Biochemist: The target is an excisionase family DNA binding protein from Rhodobacterales: MPSQINKTSNKPRTLLTVRQVAELDNCSEKTVRRAIAAGLLEALRVGPGGRLLRIDPAAHAAYRQAQNW

The starting antibody Fv, with heavy (H:) and light (L:) chains each numbered sequentially, is: VH: EVQLVQSGAEVKKPGASVKVSCKASGYTFLYHALHWVRQAPGQGLEWIGGILPIIDLTKYRQKFQGRVTMTADTSTSTVYMELSSLRSEDTAVYYCARLRNPVLRGYPYNDTAVWGQGTLVTVSS VL: DVQVTQSPSSLSASVGDRVTITCRSSQSLLDSDGYNLLSWYLHKPGKAPQLLIYEASNRDSGVPDRFSGSGSGTDFTLTISSLQPEDFATYYCMQSRYSPLTFGQGTKVEIK

Modelled complex:
Amino acid sequence: MPSQINKTSNKPRTLLTVRQVAELDNCSEKTVRRAIAAGLLEALRVGPGGRLLRIDPAAHAAYRQAQNW
Amino acid sequence: EVQLVQSGAEVKKPGASVKVSCKASGYTFLYHALHWVRQAPGQGLEWIGGILPIIDLTKYRQKFQGRVTMTADTSTSTVYMELSSLRSEDTAVYYCARLRNPVLRGYPYNDTAVWGQGTLVTVSS
Amino acid sequence: DVQVTQSPSSLSASVGDRVTITCRSSQSLLDSDGYNLLSWYLHKPGKAPQLLIYEASNRDSGVPDRFSGSGSGTDFTLTISSLQPEDFATYYCMQSRYSPLTFGQGTKVEIK
């Protein structure tokens, strides 16, 4: 019934943290933050006060495509 | 459902230009490269170039450099390919395509290959 | 440019035959993550190309089990285990490791 839909779907997963992007790209968190600040990697500010950064996996994929263009 | 819908067939004279459109739907247009591929009569498939809409980044096969321009209109989710200084050998069916991209492996978004229906461009005097 | 060369250029076969098409690349298509960036397409006149196999051996969604891909590095094979009437078409390999993207010259599979 309903519980299997999420297990078989290609739906978007949770947003990525800066740390997760750095791990995926084998680079420092500073490098990821610089890419965000330079407008190369789109990120969202979330949480109270907007202090947390989150990255849509699709935006991360576009960033990777641009780096390997 | 992911779709790429192209503009209709064109008949052009040598020396003219043609602009073919490719409207995308069913996915996040900005985040995926679109490619253009053509097939001339009796020939194989030939890659022309591609565009990544989010940063308007283009790459063209060298033989088309200087004659081809690819642009994206994000408000309509449409890519355009303009080919100038047309010759008879430019007669072909032109396809836009979203191709599988290895950097998208394992991401939750659908990364399937999708092709437009093709646009016949005929260049004749 | 990386050349990919198919063999044969054409073949005649009957329904039910096993068909093998090869694709040879002038450069290794094995990427740094260990994936072979070689795809196989089916193309019929008046229709868009249809992806059959990606990353050398992965069948695209909805592609029948009779299609399989194998190989690594520079040598790749598409196999159709039991040819069906709808399989008479031109087949292309495409490499996507290097720019520009390049297609093989095609293999036309004709009914005998």

Structural biologist: All structures and binding effects here are predicted rather than measured.

Biochemist: What does L to F at position H:52 do?

Structural biologist: Predicted binding is about unchanged, so leucine stays. In CDR-H2, it rests against the target's Q65, A66 and W69. Phenylalanine cannot be placed reliably, but its similarly hydrophobic character may explain the tolerance.

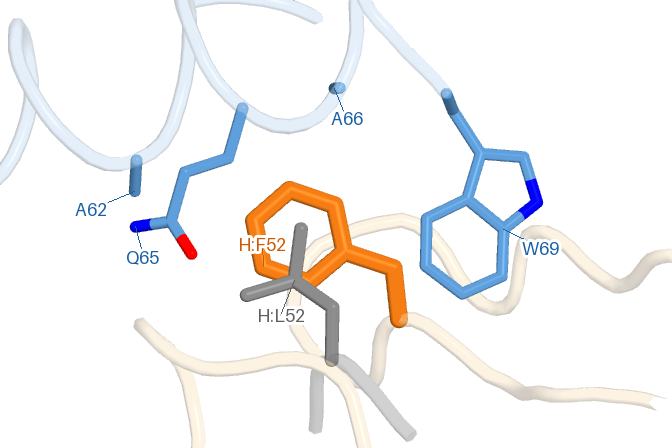
L to F at H:52, with the old side chain gray, the new orange, and target A62, Q65, A66 and W69 blue. The close-ups each come from a single predicted structure, whose polar contacts are dashed; the discussion ignores those that don't recur across predictions.

Biochemist: And L to Y at position H:57 with K to L at H:59?

Structural biologist: That candidate is inferior by the score. H:L57 touches target A66 and W69, while H:K59 lies against W69 and hydrogen-bonds to its backbone. A leucine side chain cannot make that bond, but the new geometry is uncertain.

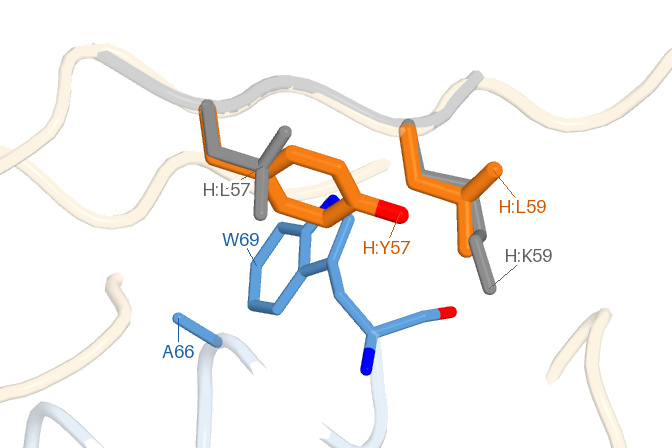
L to Y at H:57 and K to L at H:59, overlaid on the earlier pose, with target A66 and W69.

Biochemist: What about G to F at position H:50?

Structural biologist: It gives a predicted loss. This CDR-H2 glycine only grazes target W69. There may be no room for a ring, though no dependable structure confirms that.

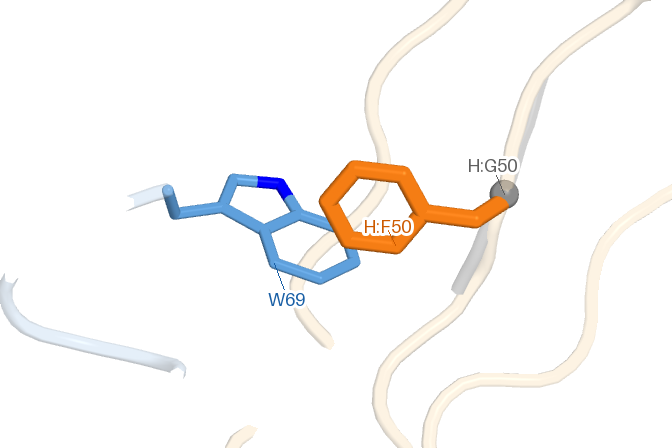
G to F at H:50, overlaid on the earlier pose, with target W69.

Biochemist: How does L to K at position H:30 fare?

Structural biologist: It is predicted to boost binding and joins the best design so far. The CDR-H1 leucine has no consistent partner, whereas lysine forms a salt bridge with target E42, the likely reason. Elsewhere, H:P108 gains contact with target I5.

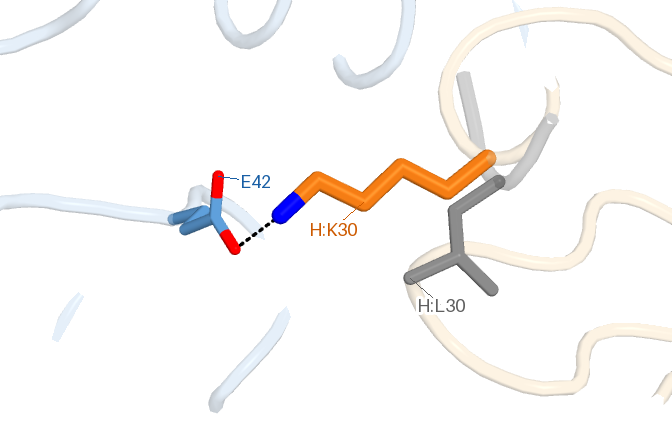
L to K at H:30, with target E42.

Biochemist: And L to V at position H:52 with N to F at H:101?

Structural biologist: The calculation disfavors the pair. H:L52 now touches target A62, Q65, A66 and W69, while H:N101 in CDR-H3 just brushes Q65. Valine may be too short, but the placement is unclear and either substitution could be responsible.

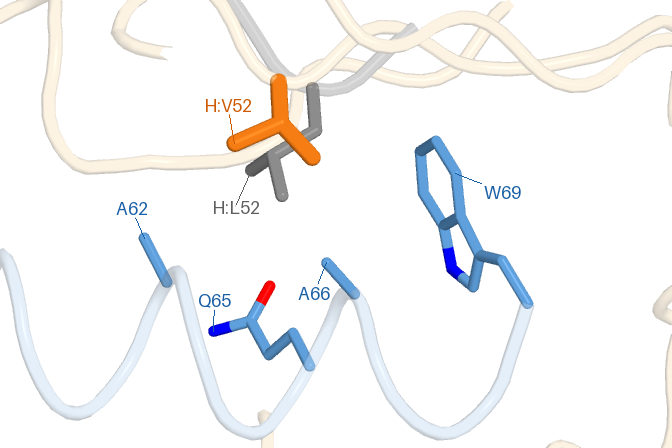
L to V at H:52, with target A62, Q65, A66 and W69.

Biochemist: What about L to D at position H:52?

Structural biologist: The predicted loss is large. No reliable arrangement emerges, but burying a charge where leucine covers a mostly nonpolar patch would probably be costly.

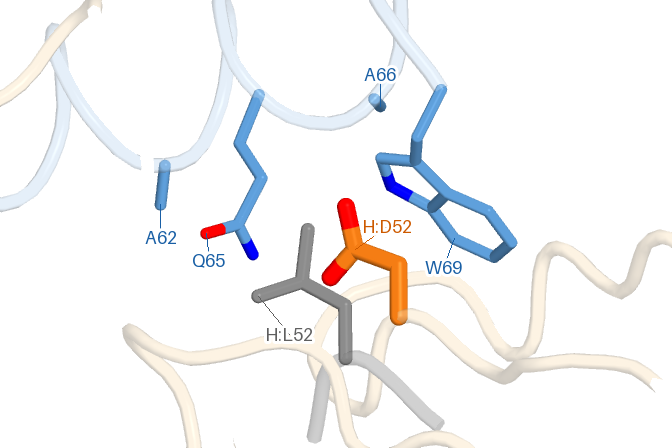
L to D at H:52, with target A62, Q65, A66 and W69.

Biochemist: In CDR-H3, what follows from L to Q at position H:104 with Y to E at H:107?

Structural biologist: This candidate is predicted to bind more weakly. Leucine touches target A61 and Q65; tyrosine touches I5, H60 and A61 and hydrogen-bonds to H60. Glutamine finds no lasting partner, and glutamate merely skims target R13. The binder also shifts, losing contacts including H:K59's bond to target W69. Reduced hydrophobic packing is a plausible cause.

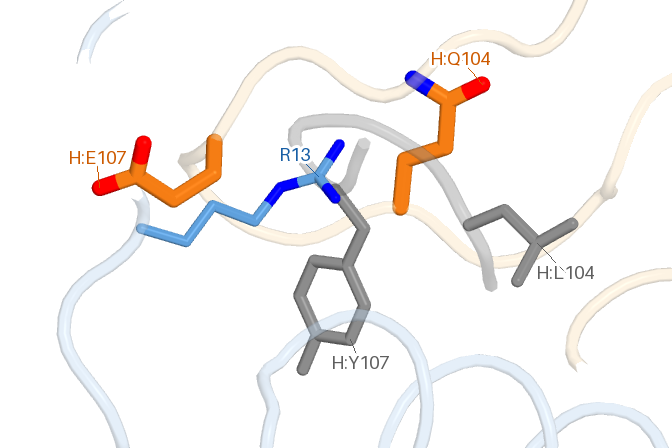
L to Q at H:104 and Y to E at H:107, with target R13 and the old binder overlaid on the new pose.

Biochemist: And Y to N at position H:31?

Structural biologist: It is strongly disfavored by the calculation. This CDR-H1 tyrosine covers target A58, A59 and A62, hydrogen-bonds to E42, and bonds through its backbone to Q65. Asparagine's placement is uncertain, but it presumably cannot replace the ring's broad surface.

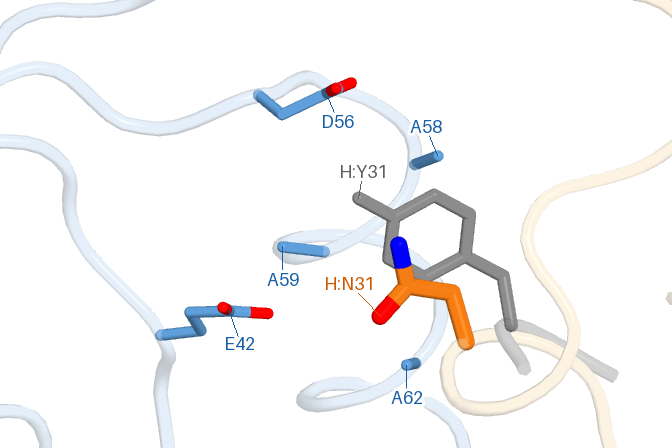
Y to N at H:31, with target E42, D56, A58, A59 and A62.

Biochemist: What of Y to T at position H:31 with H to T at H:32?

Structural biologist: Together they are predicted to diminish binding. H:T31 still touches target A58 and A62 but loses A59 and the hydrogen bonds, which may explain it. Either residue at H:32 only brushes target Q65. CDR-H3 also loses packing against target H60 and I5.

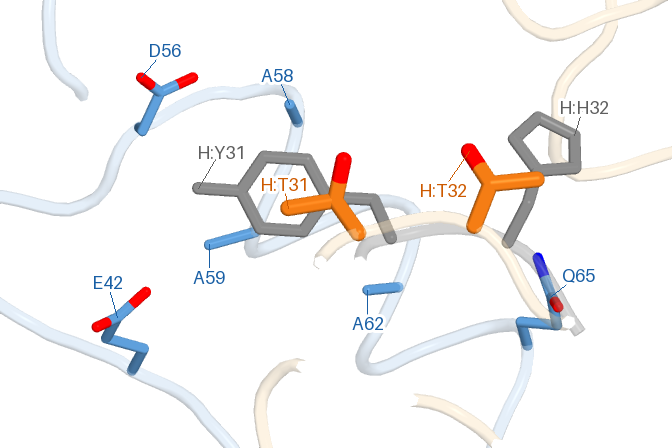
Y to T at H:31 and H to T at H:32, with target E42, A58, A59, A62 and Q65.

Biochemist: How does L to F at position H:57 compare?

Structural biologist: It is inferior by the score. The ring keeps target W69 but loses A66. H:H35 gains contact with W69, apparently too little to offset that and the loss of H:K59's hydrogen bond.

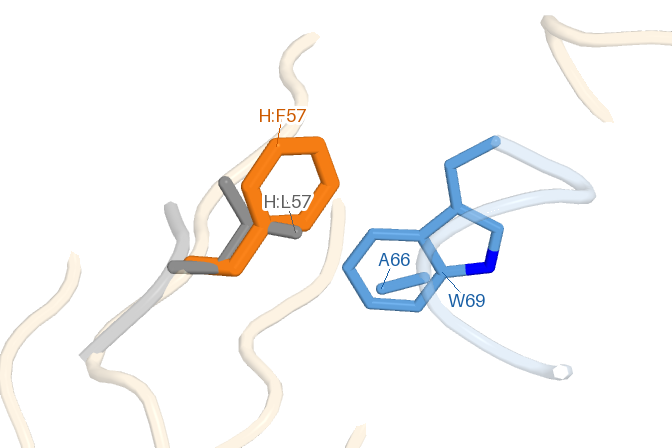
L to F at H:57, with target A66 and W69.

Biochemist: And G to W at position H:50 with L to Y at H:57?

Structural biologist: That candidate is predicted to bind far more weakly. Both original residues border target W69, so larger rings might crowd it, but the structure is too uncertain to tell.

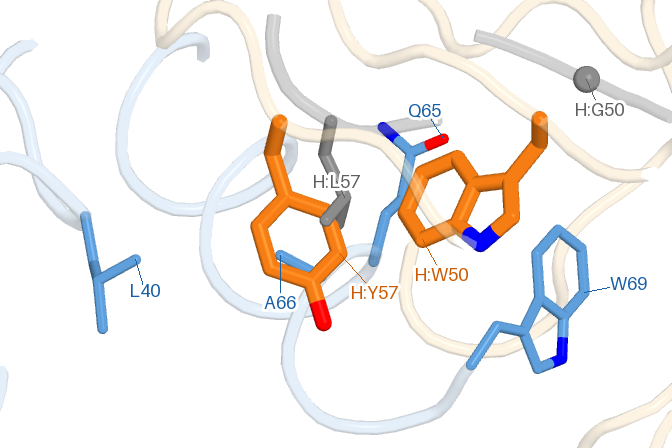
G to W at H:50 and L to Y at H:57, with target L40, Q65, A66 and W69.

Biochemist: What about I to L at position H:51 with S to W at L:99?

Structural biologist: The calculation is essentially indifferent, and neither is kept. Either residue at H:51 hardly reaches target W69. In CDR-L3, tryptophan replaces an unengaged serine, touching W69 and hydrogen-bonding to target N68's backbone, while H:Y107 gains packing and a hydrogen bond with target R64. The contacts don't explain why this brings no benefit.

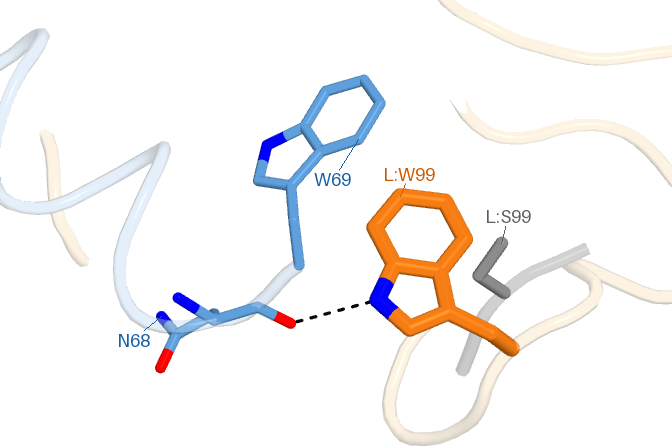
S to W at L:99, with target N68 and W69.

Biochemist: And K to A at position H:30?

Structural biologist: It brings a predicted loss. Alanine gives up the salt bridge to target E42, supporting the value of that charge pair, although H:I55 also loses contact with target L40.

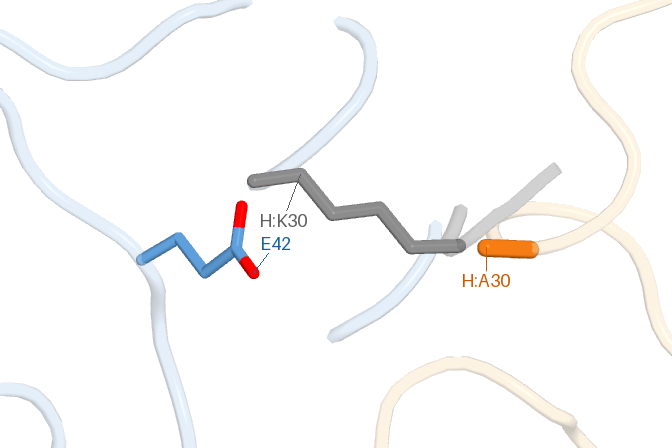
K to A at H:30, with target E42.

Biochemist: What does L to Y at position H:57 do alone?

Structural biologist: The calculation disfavors it. Like phenylalanine, tyrosine keeps target W69 and loses A66, while H:H35 gains W69. The hydrogen bonds from H:Y31 to target E42 and H:K59 to W69 disappear, suggesting a wider disturbance.

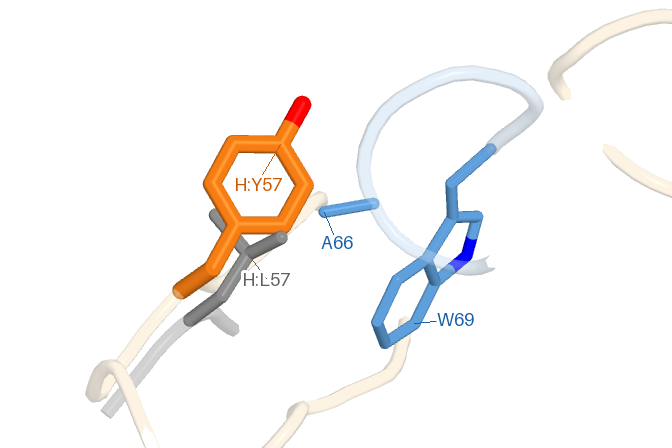
L to Y at H:57, with target A66 and W69.

Biochemist: And L to V at position H:57?

Structural biologist: It is predicted to diminish binding. Valine also retains target W69 without A66, while CDR-H3 gains packing with target K7 and loses it with H60. Since smaller and larger replacements both miss A66, leucine's shape seems to matter.

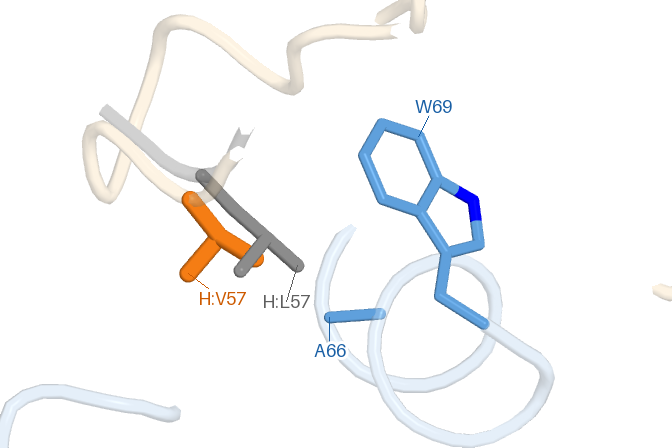
L to V at H:57, with target A66 and W69.

Biochemist: What about V to Y at position H:103?

Structural biologist: It gives a large predicted gain and is carried forward. This CDR-H3 valine touches target R64 and Q65; tyrosine reaches A61 as well. The binder shifts: H:Y31 meets target D56, and H:N101 touches A61 and hydrogen-bonds to its backbone. Broader coverage of the helix may outweigh H:L52 losing target A66 and H:Y107 losing H60.

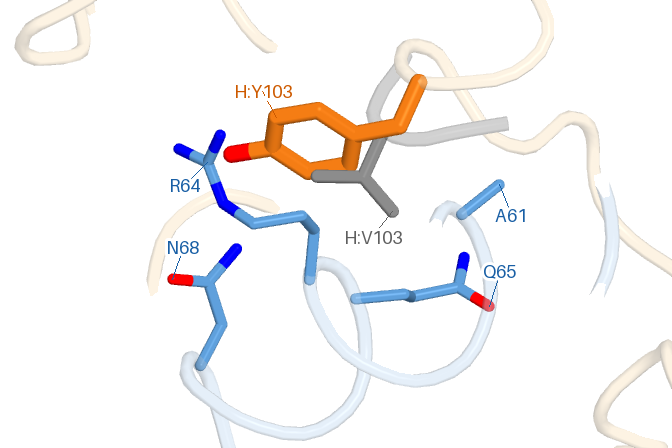
V to Y at H:103, with target A61, R64, Q65 and N68 and the old binder overlaid on the new pose.

Biochemist: And I to Y at position H:55 with P to D at H:108?

Structural biologist: The pair is superior by the score, and both are kept. In CDR-H2, isoleucine touches target L40; tyrosine hydrogen-bonds to L40's backbone and lies against A62, Y63 and A66. In CDR-H3, aspartate gives up proline's packing and backbone hydrogen bond with target R13, finding no stable partner.

Elsewhere, H:L52 regains target A66, H:T58 bonds to W69 and H:L104 meets P57, while H:N101 loses its A61 contacts and Q65 packing. Tyrosine's ring and hydroxyl offer a tempting explanation, but neither substitution is assessed alone.

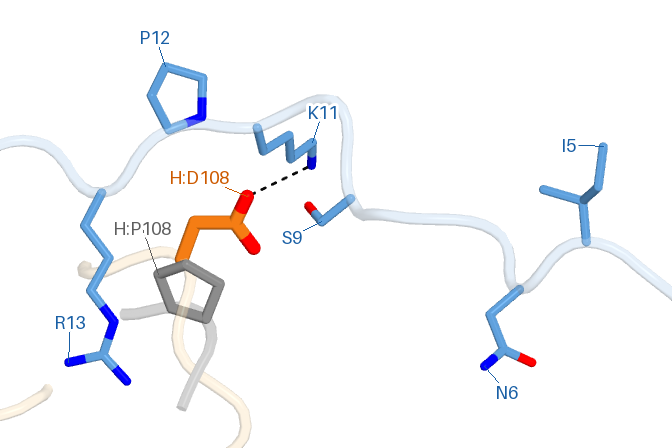
P to D at H:108, with target I5, N6, S9, K11, P12 and R13.

Biochemist: Which candidate ranks highest overall?

Structural biologist: The one carrying H:K30, H:Y55, H:Y103 and H:D108. Its interface is confidently modelled, and it is predicted to bind far more tightly than the start: VH: EVQLVQSGAEVKKPGASVKVSCKASGYTFKYHALHWVRQAPGQGLEWIGGILPIYDLTKYRQKFQGRVTMTADTSTSTVYMELSSLRSEDTAVYYCARLRNPYLRGYDYNDTAVWGQGTLVTVSS VL: DVQVTQSPSSLSASVGDRVTITCRSSQSLLDSDGYNLLSWYLHKPGKAPQLLIYEASNRDSGVPDRFSGSGSGTDFTLTISSLQPEDFATYYCMQSRYSPLTFGQGTKVEIK

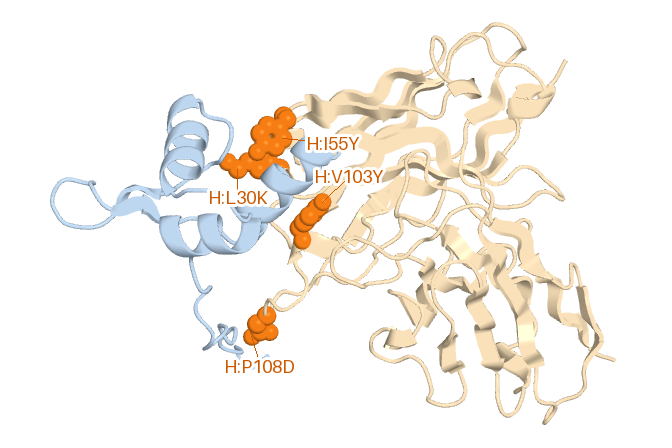
The whole complex, with the target pale blue, the binder pale orange and side chains differing from the start as orange spheres.

Biochemist: So what does this target want from a binder?

Structural biologist: The predictions favor covering its alanine-rich helix and terminal W69 with hydrophobic and aromatic side chains, with polar bonds around them. Tyrosines at H:31 and H:103 suit the helix, and lysine at H:30 complements target E42. Tyrosine at H:55 is favored together with aspartate at H:108.

Near target A66 and W69, they favor leucine at H:57 and leucine or phenylalanine at H:52. Keeping H:K59, H:L104 and H:Y107 is also favored, though that evidence comes from paired substitutions.

They disfavor bulky rings at H:50, aspartate at H:52, small polar residues at H:31, and valine or aromatic rings at H:57. Extra contacts alone, as at L:99, do not ensure a predicted gain.